# Interface variants of a minibinder against a CBS domain-containing protein

The target is a CBS domain-containing protein from Candidatus Competibacteraceae.

Target sequence: MTAKTLMNPNPMTLSPSDTVAIAADRILQHHLRHLPVVDAQGHYLGTFSVYSLLKLTLPKAVLDKHGLDNVSFVTEHVAHLAQRFGGRRDEPVTNWLNIHEVAHPETPAMEIMLLMLHGRTTSVPVVNKENGRLEGIVSFWDVLEKVRGENA

Starting binder: MTEEEAIEEIKRYLEQARNTDDEEERDKLMTKTLVLLALYGGDGNVEYFDLADENWDLISEIFRDIMNGGQ

All structures and outcomes here come from computational prediction, not from an assay.

## Helix 3 and the preceding loop

V46Q is worth a look because it leaves predicted binding about level with the starting design, the first template. Binder Val46, in helix 3, rests against target Thr122 and Phe140, whereas glutamine only grazes Arg33 and Thr122. The valine's packing seems to contribute little, and the template stays.

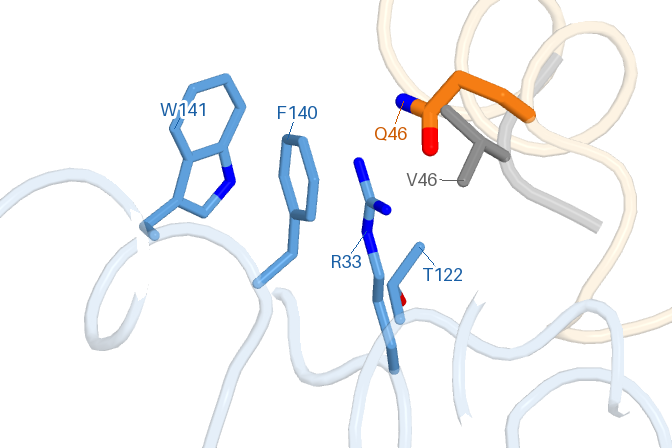
V46Q, with the old side chain gray, the new one orange and target Arg33, Thr122, Phe140 and Trp141 blue. These views use one predicted model apiece and draw its polar contacts as dashes; the discussion ignores those that don't recur across predictions.

If the binder receives D43Y and I66L, it is predicted to bind far less strongly. In the template, loop residue Asp43 hydrogen-bonds to target Ser49 and Asn98, while binder Ile66 sits against target Thr57, Leu81, Ala82 and Phe85. The candidate cannot be placed reliably, and either change could be responsible.

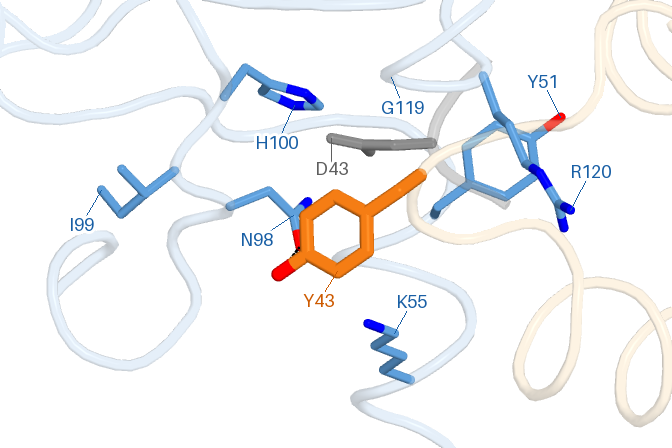
D43Y with target Tyr51, Asn98, His100 and Arg120.

Following D50T and M67E, the modelled complex is less stable, and its geometry is uncertain. Binder Asp50 hardly reaches the target, but Met67 lies against target Ala24, Asp25, Leu28 and Phe85. A carboxylate plausibly suits this largely nonpolar, partly acidic patch poorly, although M67E is not tested alone.

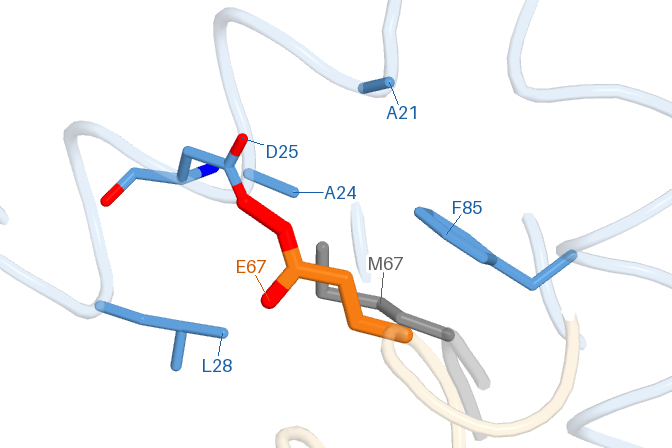
M67E with target Ala24, Asp25, Leu28 and Phe85.

## Helix 2 and the following loop

T31S, when compared with the template, produces equivalent predicted binding. Binder Thr31 touches target Glu76 and Leu81, while serine hydrogen-bonds to the Glu76 backbone, which may offset the lost packing.

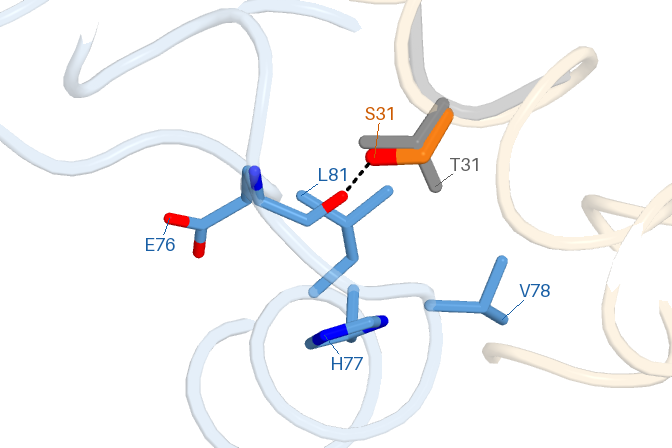
T31S with target Glu76, Val78 and Leu81.

The pair L37K and D43S is predicted to reduce affinity, and yields no dependable binding mode. Binder Leu37 only brushes target Tyr51 and Leu54. Shortening binder Asp43 may cost its hydrogen bonds, but a new lysine near target Leu54 could also be unfavorable.

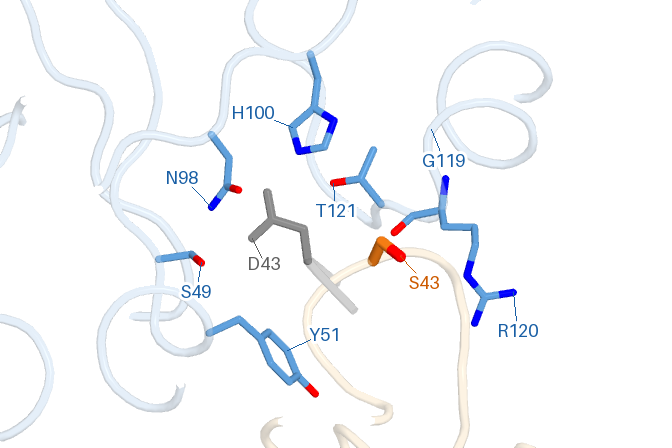
D43S laid onto the template's pose, with target Ser49, Tyr51, Asn98 and His100.

## The central surface and its flanks

F49W merits attention because it improves predicted binding. Binder Phe49 contacts target Arg33, His34, Val50 and Tyr51; tryptophan keeps Arg33 and Val50 and reaches Leu54, so the larger ring probably covers this hydrophobic surface better. Elsewhere, binder Asp43 gains hydrogen bonds to target His34, while helix 2 loses some packing. This candidate becomes the template.

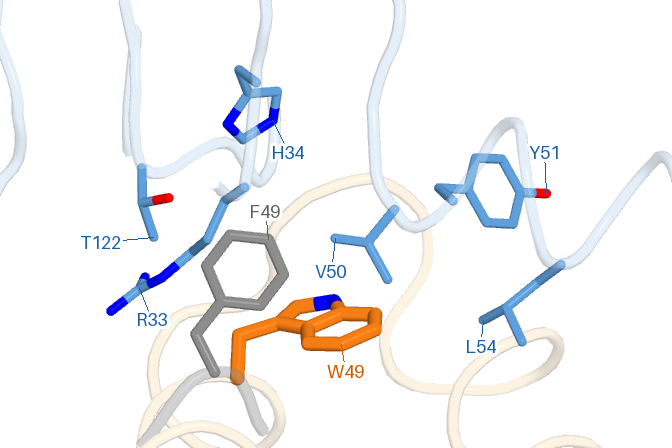
F49W with target Arg33, Val50, Tyr51 and Leu54.

If the template takes L39R and V46E, it is expected to bind more strongly. Binder Leu39 now only skims target Val62 and Val71, whereas arginine lies along Asp64, Lys65 and Val71 and hydrogen-bonds to the backbone of Lys65 and Leu68. Binder Glu46 retains the valine's contacts and adds a salt bridge to target Arg33. Either could help, and both are carried forward.

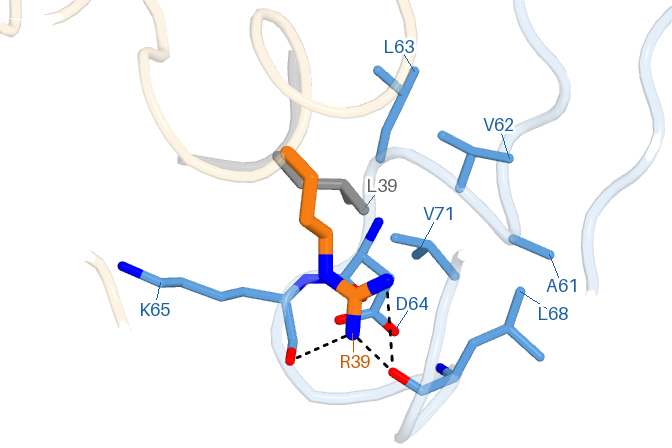
L39R with target Asp64, Lys65, Leu68 and Val71.

Following Y48F and D65K, the computed complex is more stable, and both changes join the template. The contacts do not explain this: binder residue 48 has no persistent target partner in either form, and residue 65 remains at the fringe of target Val78.

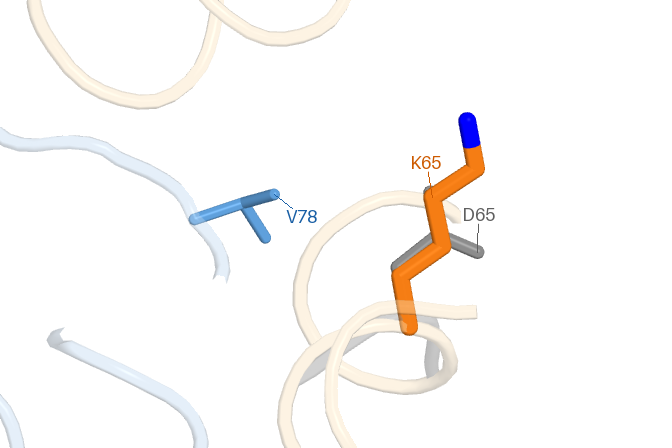
D65K with target Val78.

T31W and W49Q together produce far looser predicted binding than the template. Binder Trp31 trades a hydrogen bond to the target's Glu76 backbone for broader packing that includes Leu58, Val62 and Val74. Binder Gln49 hydrogen-bonds to target Arg33 but leaves Val50 and Leu54, and binder Glu46 loses its salt bridge. Lost hydrophobic cover is a likely cause, though bulk at position 31 may contribute.

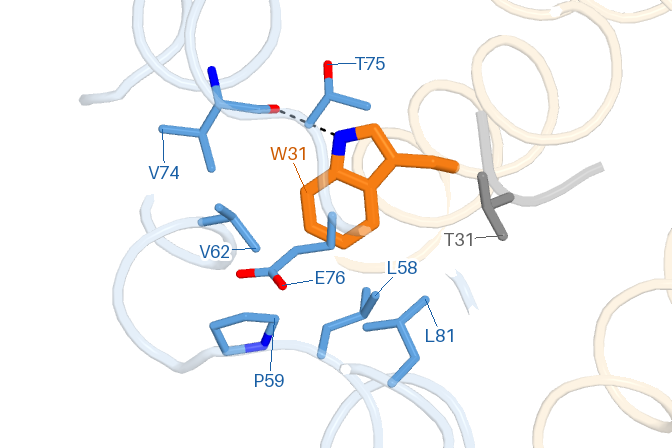
T31W with target Leu58, Pro59, Val62, Val74 and Leu81.

E46Q is predicted to preserve affinity. Glutamine gives up the salt bridge to target Arg33 and a hydrogen bond to Trp141, and rests against Thr122 and Phe140. The charge therefore appears dispensable, although the template retains Glu46.

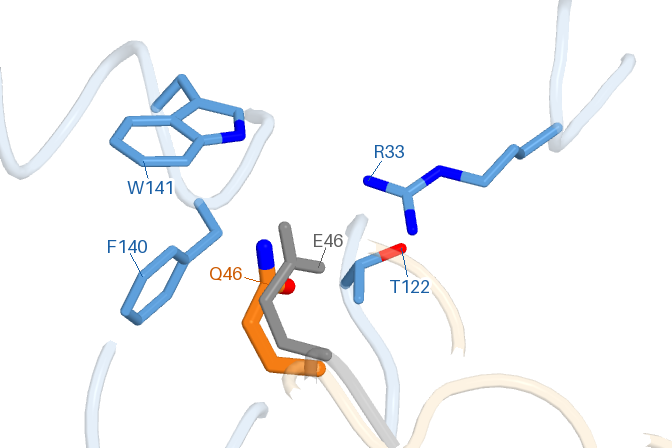
E46Q with target Arg33, Thr122, Phe140 and Trp141.

W49D merits attention because it impairs predicted binding. Aspartate forms a salt bridge with target Arg33 and a hydrogen bond with Tyr51, but abandons Val50 and Leu54. This single change suggests that polar bonds here cannot replace an aromatic ring's nonpolar contact, consistent with the Gln49 candidate.

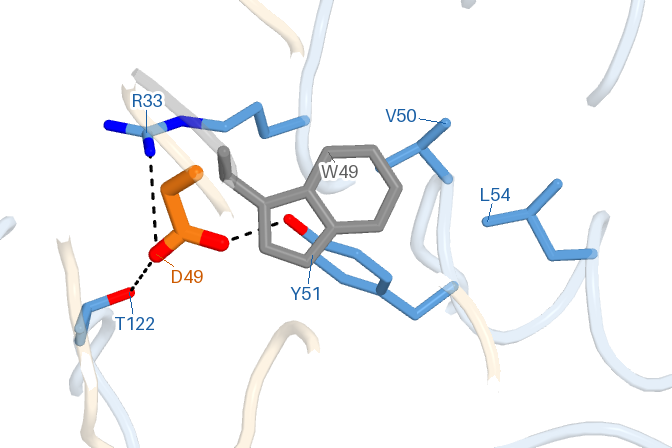
W49D with target Arg33, Val50, Tyr51 and Leu54.

## The connecting loop and its neighboring helices

If the binder receives A38I and G44Y, it is expected to bind less strongly. Binder Ala38 touches target Leu54, and isoleucine adds Tyr51, Leu58 and Leu63. Binder Tyr44 lies against target Gly119, Arg120 and Thr121 but lacks glycine's backbone hydrogen bond to Arg120. Crowding or loop strain may outweigh the added contacts.

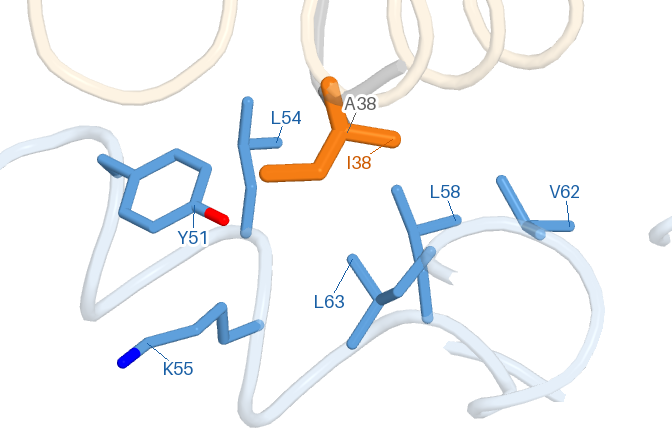
A38I with target Tyr51, Leu54, Leu58 and Leu63.

Following E46Y, the modelled complex is about equally stable. Tyrosine loses the bonds to target Arg33 and Trp141 and scarcely meets Thr122, again implying that little depends on binder position 46.

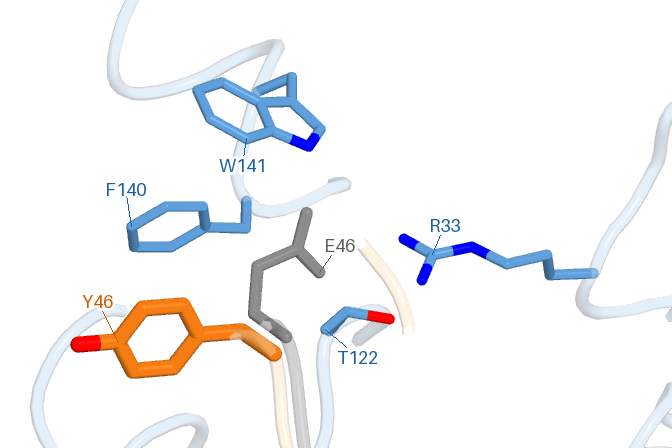
E46Y with target Arg33, Thr122, Phe140 and Trp141.

R39K with G44N produces predicted binding equivalent to the template's. Binder Lys39 keeps the hydrogen bond to the target's Leu68 backbone without arginine's packing against Lys65 and Val71. Binder Asn44 loses the backbone bond to target Arg120, so that loss alone is unlikely to explain the Tyr44 candidate. Neither change is kept.

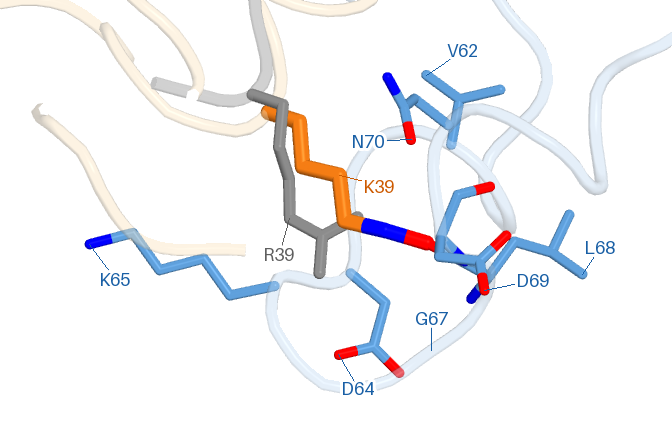
R39K with target Asp64, Lys65 and Leu68.

D43E is predicted to leave affinity about the same. Binder Asp43 hydrogen-bonds to target Ser49 and His100 in this template; glutamate bonds to Asn98 instead and stays against Tyr51. Either acid seems to suit this polar patch, and aspartate remains.

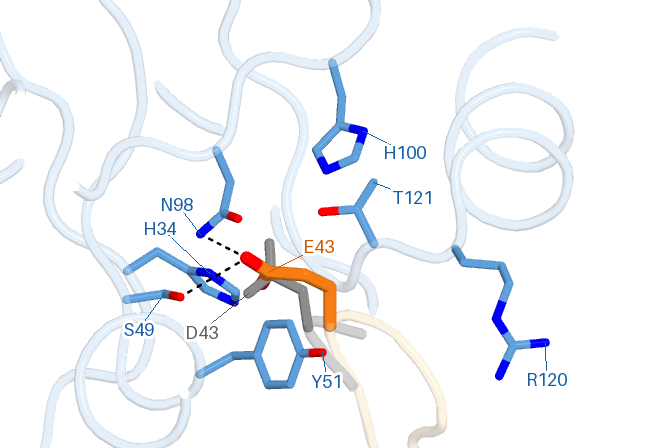
D43E with target Ser49, Tyr51, Asn98 and His100.

The pair R39W and W56L is worth a look because it greatly impairs predicted binding. Binder Trp39 still contacts target Lys65, Leu68 and Val71. Binder Trp56, however, spans target Ile27, Leu28, His31 and Val50, of which leucine keeps only His31, and binder Asp53 loses its hold on that histidine. Vacating this patch is a plausible cause, but the changes are not separated.

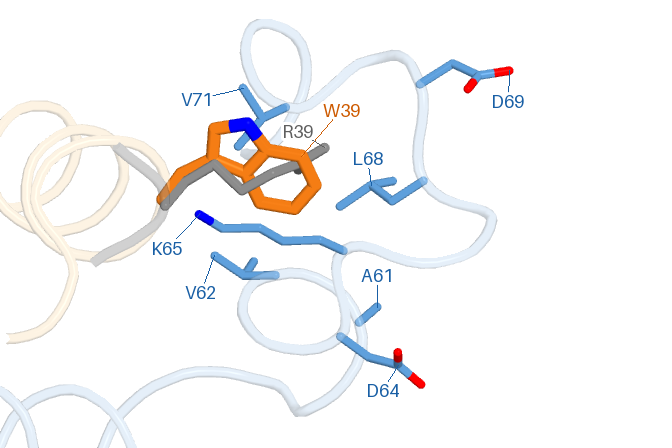
R39W with target Val62, Lys65, Leu68 and Val71.

## The whole interface

The best design carries L39R, V46E, Y48F, F49W and D65K. Its interface is modelled with confidence, and its predicted binding is far better than that of the start.

Final binder: MTEEEAIEEIKRYLEQARNTDDEEERDKLMTKTLVLLARYGGDGNEEFWDLADENWDLISEIFRKIMNGGQ

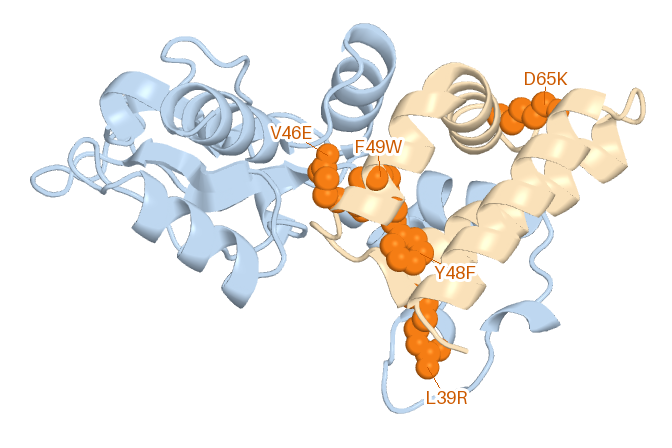
The final complex, with the target pale blue, the binder pale orange and side chains that differ from the start as orange spheres.

The predictions favor a hydrophobic face on binder helix 3. The clearest preference is a large aromatic at position 49, with tryptophan covering target Val50 and Leu54. Binder Trp56, Phe63, Ile66 and Met67 extend this face toward target Leu28 and Phe85, although Phe63 is never varied and the others change only in pairs.

Around that face, the predictions are consistent with an acid at binder position 43 and a long, basic hydrogen-bond donor at 39 that reaches the target's Leu68 backbone. Binder position 31 accepts threonine or serine, and 46 tolerates varied chemistry. The predictions disfavor small or polar replacements for Trp49 and, less certainly, a smaller residue at 56, an acid at 67 and large side chains at 31, 38, 43 or 44.